Mutating a minibinder against phosphoribosyl-ATP pyrophosphatase

A lone lysine stands beside a run of glutamates at this site on our target, phosphoribosyl-ATP pyrophosphatase from Myxococcia. Facing it is a helical binder of 75 residues. All structures and outcomes here are computed, and none has been measured.

Target sequence: MNRNMEILDRLYEIITARRDERPSGSYVVSLLDGGWDEMAAKVREEAEEVAQAARDEGDDALAHEVADLLFHVWVMMVSRGVPPSAVFAKLEERFGVGGLEEKASRTGEPSQARGQSRSD

Starting binder: DNFFDFLNDPETLETLIKILDMIRDILREKLKNAGGAEAKIIKALLKAIAPIRRFLKRRRDGSGEEIAEIWAEAQ

In silico complex, binder last:
């Protein structure tokens, strides 16, 4: 297994532990207790930081902001109980389907667009 | 009395962040029409503002140390 993907699984586990253990003064706990509106607002804020870093800062700063964004997205995933593997499975669908999902609003077209898809 | 005592006041932190956002927006607008030395100076100012703003936001949220600890633990 890729070491970097293991880090993302471990991040999920650590955040889950903070949710369950509720250590005093925990930022993770404060996000979860704040609810969906607060968690969503933080994700939007971190996404803006990524965009600003990409334009105005160096490579290390951009990587830092991407890691912060991922952290806050992972808090939302823990709150819903959605594991990282579900995200990875969705990414594999896009590679394996090649836009079939975008065309899947389709009217029954043959599925040749995903490479080996069947006709509806 | 401590120079850093303002870091414990959420209202002061929010105000400072808003001021930095205004300066950043002004600099970005000026950059659109800047060239040569002026453009380099504006880019340097934007690069200097960004980490200060980031630090203030993390202080406001109480987030910075815990996020770093969790990532280190995930290594």
């Amino acid at each position: 297994m890729n070491r970097n993907m293991e880090i993302l699984d471990r991040l999920y586990e650590i955040i889950t532990a903070r949710r369950d253990e509720r250590p005093s003064g925990s930022y993770v706990v404060s996000l979860l207790d704040g609810g969906w509106d607060e968690m969503a607002a933080k994700v939007r804020e971190e996404a803006e930081e990524v965009a600003q870093a990409a334009r105005d800062e160096g490579d290390d700063a951009l990587a830092h902001e991407v890691a912060d964004l991922l952290f806050h997205v992972w808090v939302m995933m823990v709150s819903r109980g959605v594991p990282p593997s579900a995200v990875f499975a969705k990414l594999e669908e896009r590679f394996g389907v090649g836009g079939l999902e975008e065309k899947a609003s389709r009217t029954g077209e043959p599925s040749q667009a995903r490479g080996q898809s069947r006709s509806d | 009395d401590n120079f850093f005592d303002f870091l414990n006041d959420p209202e002061t932190l929010e105000t400072l962040i808003k001021i930095l956002d205004m300066i950043r927006d002004i600099l970005r607008e000026k950059l659109k029409n800047a060239g040569g030395a002026e453009a380099k100076i504006i880019k340097a100012l934007l690069k200097a503002i960004a980490p200060i703003r980031r630090f203030l936001k993390r202080r406001r949220d109480g987030s910075g140390e815990e996020i770093a600890e969790i990532w280190a633990e995930a290594q």

Each mutant is compared with the baseline, meaning the best binder so far.

1. Arg24, on binder helix 2, hydrogen-bonds to target Gln52. Up, down or flat: how does glutamine in place of Arg24 affect binding? Result: Flat, by prediction, so arginine stays. Glutamine only grazes Gln52, suggesting that this hydrogen bond contributes little.

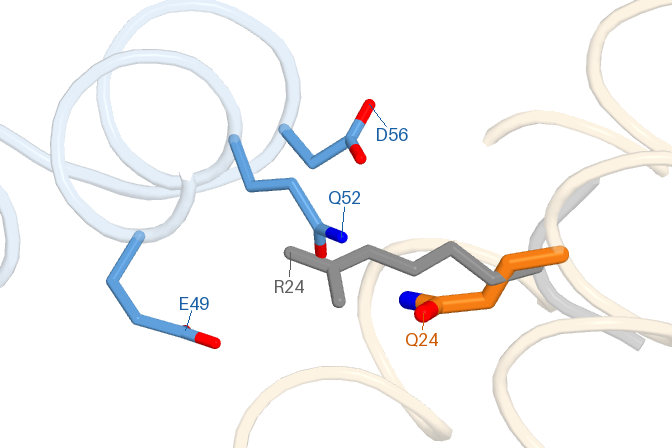
Glutamine (orange) in place of Arg24 (gray), with target Glu49, Gln52 and Asp56 (blue). Dashes in these pictures mark polar contacts in a single prediction; the text follows the consensus of the predictions, so the two can differ.

2. Lys57, on binder helix 3, forms salt bridges with target Glu45 and Glu49. What would you anticipate from arginine in place of Lys57? Result: A predicted improvement, and a new baseline. Arginine keeps both partners and adds target Glu46, despite nearing the target's positive Lys42. Its broad guanidinium group probably suits clustered carboxylates.

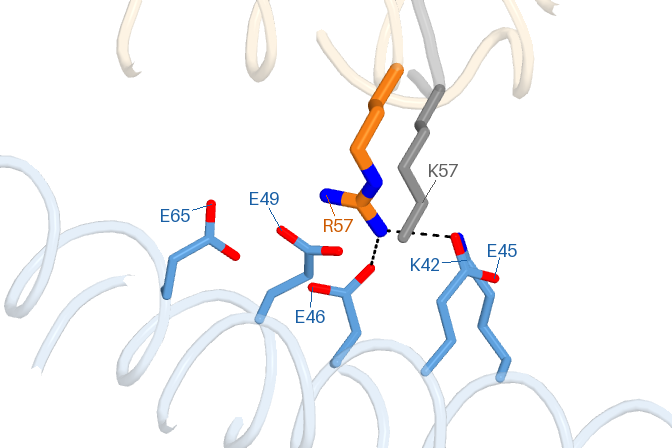
Arginine in place of Lys57, with target Lys42, Glu45, Glu46 and Glu49.

3. Binder Arg28, on helix 2, hydrogen-bonds to target Gln52, lies against Arg55 and pairs with Asp56. If I introduce tryptophan in place of Arg28, does binding go down? Result: Yes, predicted binding drops. Tryptophan rests against Arg55 and Asp56, but that apparently cannot replace the lost hydrogen bonds and salt bridge.

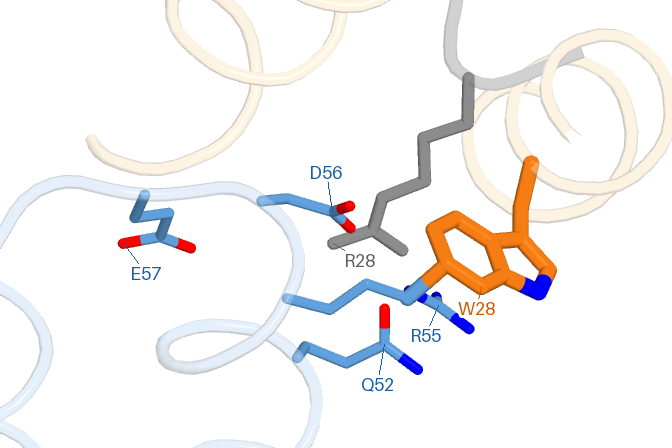
Tryptophan in place of Arg28, with target Gln52, Arg55 and Asp56.

4. Binder Asp61, on helix 3, pairs with target Lys42, close to Glu45. True or false: isoleucine in place of Asp61 weakens binding? Result: True, it is predicted to be far weaker. No reliable bound arrangement emerges, so we can only infer that Lys42 needs its charged partner.

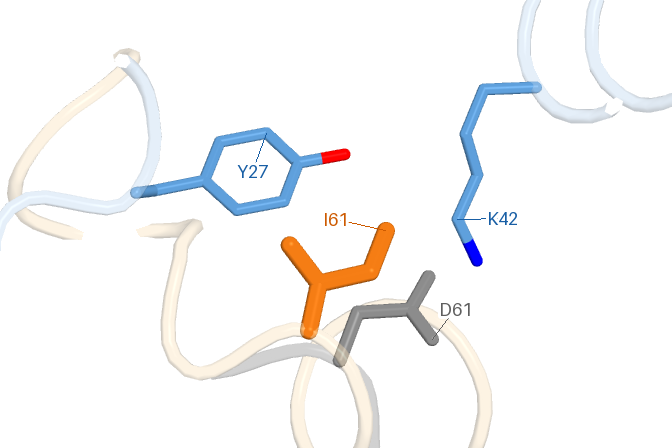
Isoleucine in place of Asp61, with target Tyr27 and Lys42.

5. Binder Arg58, on helix 3, makes a salt bridge with target Asp68. Does tyrosine in place of Arg58 send binding up or down, or leave it flat? Result: Up, in the model, and we keep it. Tyrosine lies against Asp68 and hydrogen-bonds to it and to target His64, while binder Trp71 gains contact with target Phe71. Together these seem to outweigh the lost charge pair.

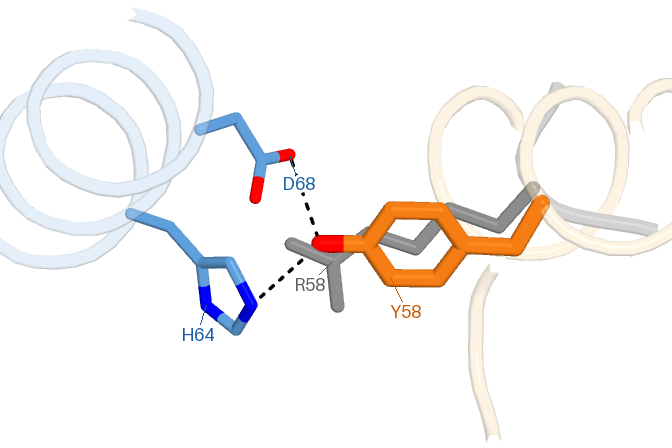
Tyrosine in place of Arg58, with target His64 and Asp68.

6. Binder Ala50, on helix 3, touches target Glu57. What would you expect from asparagine in place of Ala50? Result: A decline in computed binding. Asparagine hydrogen-bonds to Glu57, but binder Arg24 loses its salt bridge there, and binder Arg28 its bond to the target's Gln52 backbone. The larger side chain may disturb its neighbours.

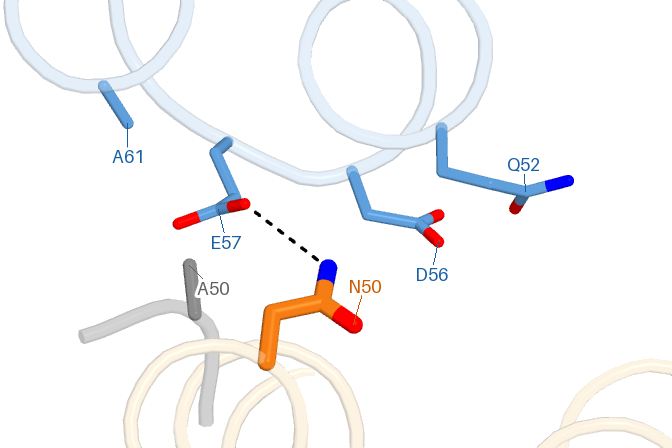
Asparagine in place of Ala50, with target Gln52, Asp56 and Glu57.

7. Binder Glu73, on helix 4, touches target Ile14 and pairs with Arg18. With glutamine in place of Glu73, does binding fall? Result: No, it is predicted to hold steady, and glutamate stays. A hydrogen bond to Arg18 replaces the salt bridge, and binder Glu66 gains one to the target's Val28 backbone, perhaps compensating.

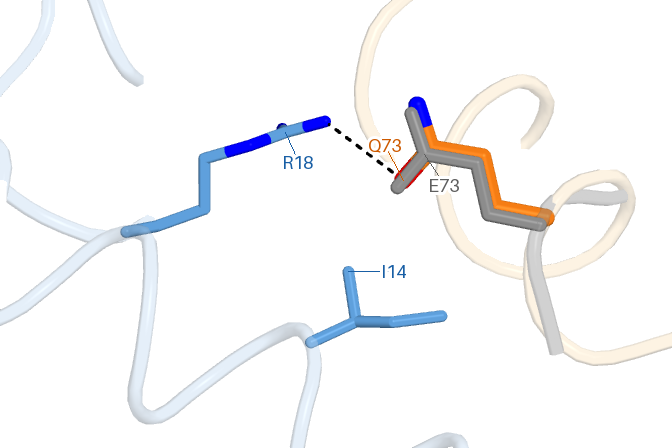
Glutamine in place of Glu73, with target Ile14 and Arg18.

8. Binder Leu46, on helix 3, rests against target Asp56. True or false: isoleucine in place of Leu46 makes a weaker binder? Result: False, modelled binding strengthens, and this mutant becomes the baseline. Isoleucine touches the same aspartate, so the contacts do not explain the gain.

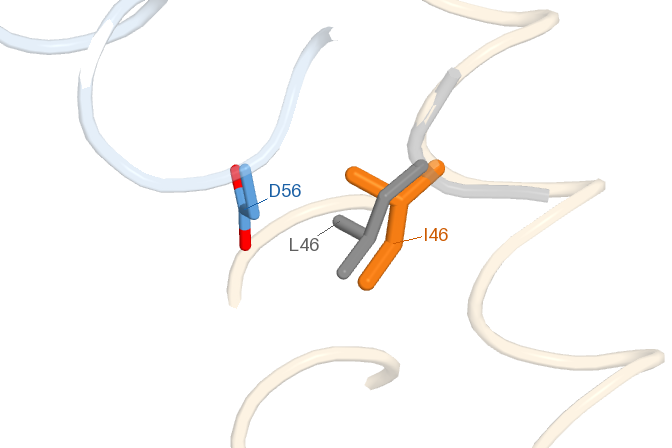
Isoleucine in place of Leu46, with target Asp56.

9. Binder Ala48, on helix 3, has no lasting contact with the target. Up, down or flat for glycine in place of Ala48? Result: Predicted binding is flat, and alanine stays. Glycine makes no consistent contact either, which probably explains the indifference.

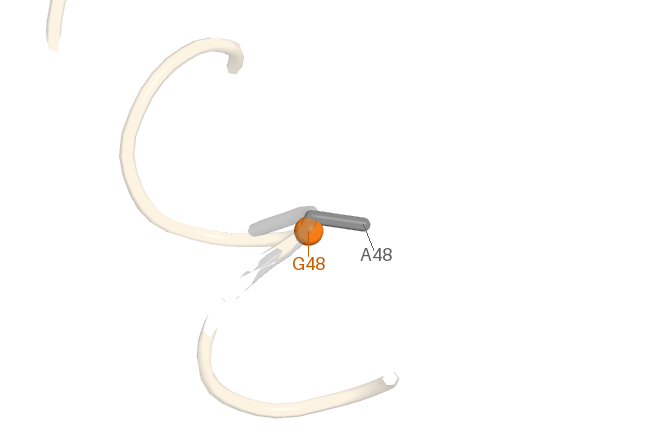
Glycine in place of Ala48, with no target residue near enough to draw.

10. Binder Arg28 now pairs with target Glu57, besides engaging Gln52, Arg55 and Asp56. What would you anticipate from asparagine in place of Arg28? Result: A steep predicted decline. Asparagine touches only Asp56, and binder Lys47 and Ala50 lose contact with Glu57. Considering tryptophan too, this position seems to need both reach and positive charge.

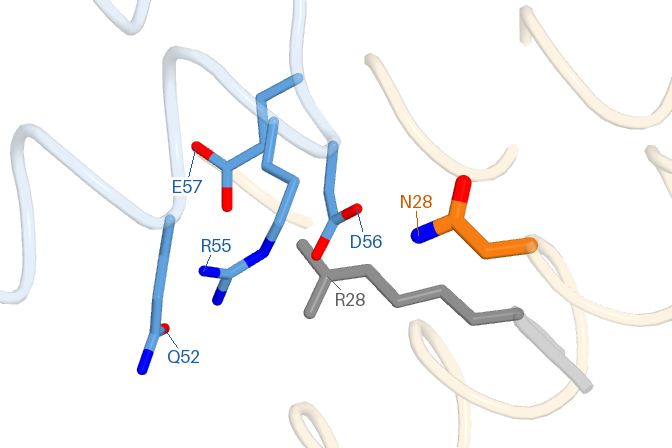
Asparagine in place of Arg28, with target Gln52, Arg55, Asp56 and Glu57.

11. Binder Arg53, on helix 3, forms a salt bridge with target Glu49. If I put histidine in place of Arg53, does binding go down? Result: Yes, computed binding drops. Histidine scarcely reaches Glu49, and although binder Arg24 picks up that partner, binder Arg57 loses target Glu45 and binder Arg28 loses target Glu57. A shorter, mostly neutral residue apparently unsettles the charge network.

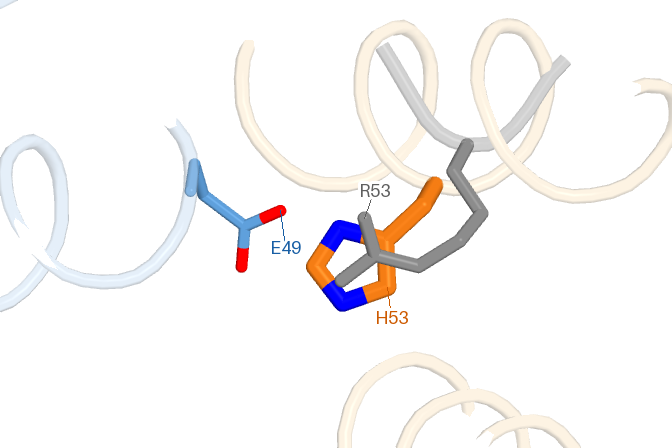
Histidine in place of Arg53, with target Glu49.

12. Binder Arg57 now bridges target Glu45, Glu46, Glu49 and Glu65. True or false: leucine in place of Arg57 weakens binding? Result: True, according to the prediction. Leucine merely brushes Glu45 and Glu49, presumably leaving this acidic patch short of countercharge.

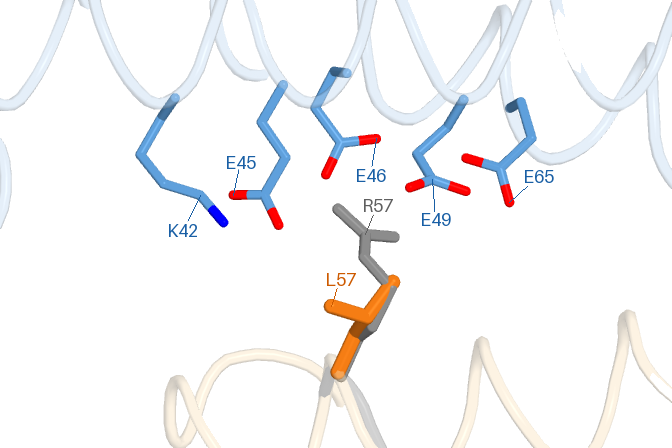
Leucine in place of Arg57, with target Glu45, Glu46, Glu49 and Glu65.

13. Binder Ile70, on helix 4, nestles against target Ile14, Arg18 and Phe71. Up, down or flat with tryptophan in place of Ile70? Result: Sharply down, in the model. The ring meets target Leu11, Ile14 and Ala67, while binder Tyr58 loses its bond to target His64, binder Ile67 leaves target Tyr27, and binder Glu73 loses its salt bridge. The extra bulk probably shifts the surrounding interface.

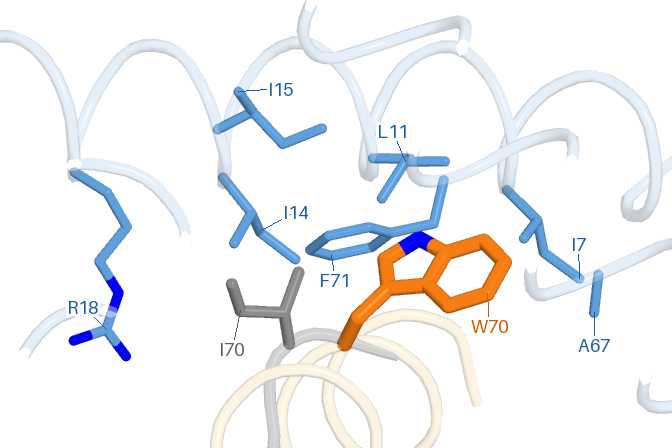
Tryptophan in place of Ile70, with target Leu11, Ile14, Arg18, Ala67 and Phe71.

14. Binder Trp71, on helix 4, covers target Ile7, Leu11, Ala67 and Phe71. What would you expect from tyrosine in place of Trp71? Result: A decline in predicted binding. Tyrosine adds a hydrogen bond to the Ala67 backbone but no longer reaches Ile7. Broad hydrophobic coverage seems worth more here.

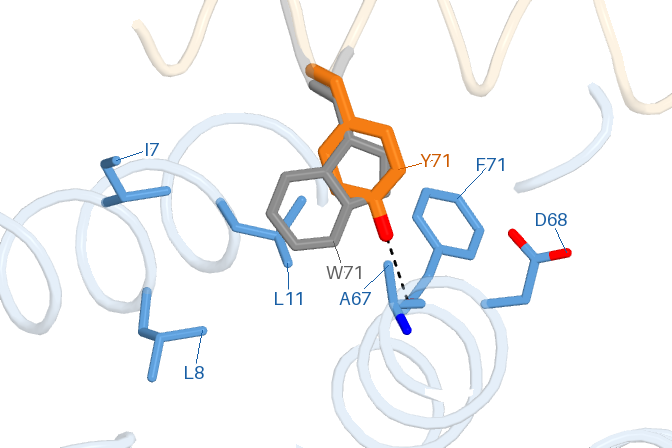
Tyrosine in place of Trp71, with target Ile7, Leu11, Ala67 and Phe71.

15. In the baseline carrying Ile46, binder Glu73 engages target Ile14 and Arg18, and its backbone bonds to target Arg10. Does glutamine in place of Glu73 lower binding in this setting? Result: No, modelled binding holds steady, and the baseline stands. Only the Ile14 contact survives, while binder Glu66 again bonds to the target's Val28 backbone. This salt bridge looks dispensable.

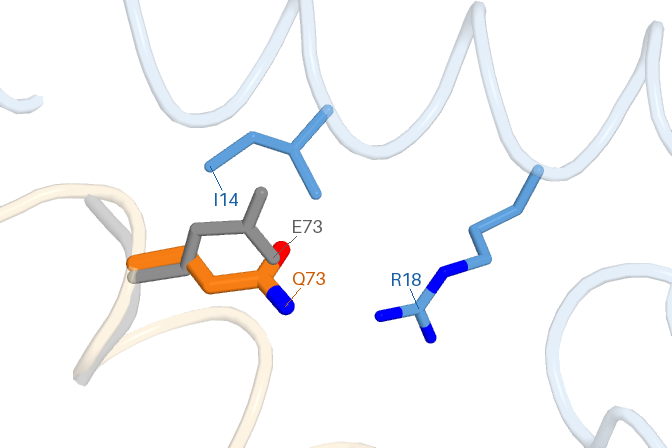
Glutamine in place of Glu73, with target Ile14 and Arg18.

16. Binder Glu66, on helix 4, pairs with target Arg18 and hydrogen-bonds to Ser26 and the Tyr27 backbone. True or false: isoleucine in place of Glu66 makes a weaker binder? Result: True, far weaker by prediction. Isoleucine only leans on Tyr27, and binder Trp71 loses target Phe71. The carboxylate likely provides an anchor that hydrocarbon cannot.

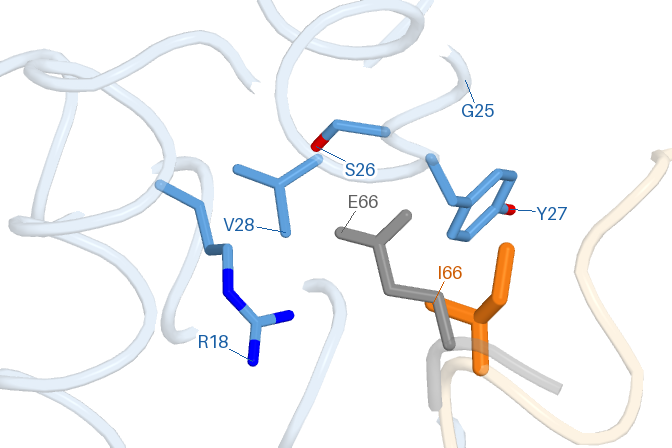
Isoleucine in place of Glu66, with target Arg18, Ser26 and Tyr27.

17. Binder Arg57 still bridges target Glu45, Glu46, Glu49 and Glu65. Up, down or flat for lysine in place of Arg57? Result: Predicted binding goes down. Lysine trades Glu45 for target Asp68 and keeps the other bridges, so the contacts alone hardly explain it. Arginine's hydrogen-bonding geometry may matter beyond its charge.

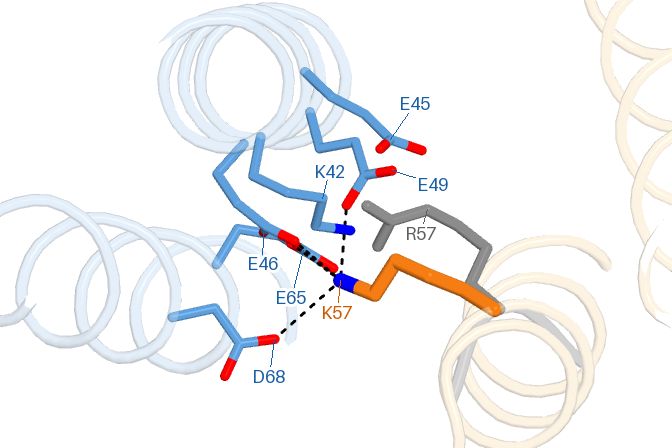
Lysine in place of Arg57, with target Glu45, Glu46, Glu49, Glu65 and Asp68.

The best design carries three mutations: isoleucine in place of Leu46, arginine in place of Lys57 and tyrosine in place of Arg58. It is predicted to bind far better than the starting binder, with a confidently modelled interface.

Final binder: DNFFDFLNDPETLETLIKILDMIRDILREKLKNAGGAEAKIIKALIKAIAPIRRFLRYRRDGSGEEIAEIWAEAQ

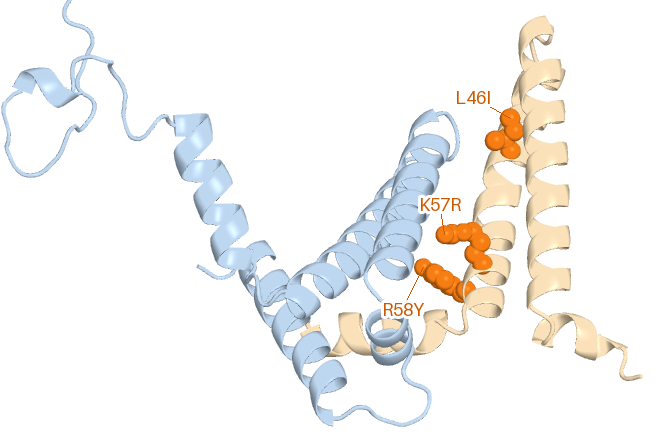
The final complex, with the target pale blue, the binder pale orange and the mutated side chains as orange spheres.

So what does this target want? Along its acidic stretch, the predictions favor arginines at binder positions 28, 53 and 57, where even lysine falls short at 57. They favor binder Asp61 opposite target Lys42, and binder Tyr58 opposite target His64 and Asp68. Small alanine suits binder position 50, and isoleucine is preferred at 46 for reasons that remain unclear.

On binder helix 4, the predictions favor Glu66 for polar bonds to target Arg18, Ser26 and Tyr27, with compact Ile70 and broad Trp71 covering the target's hydrophobic patch. They tolerate glutamine at binder positions 24 and 73 and glycine at 48. They disfavor extra bulk at 50 or 70, a smaller ring at 71, and uncharged replacements at 28, 53, 57, 61 or 66.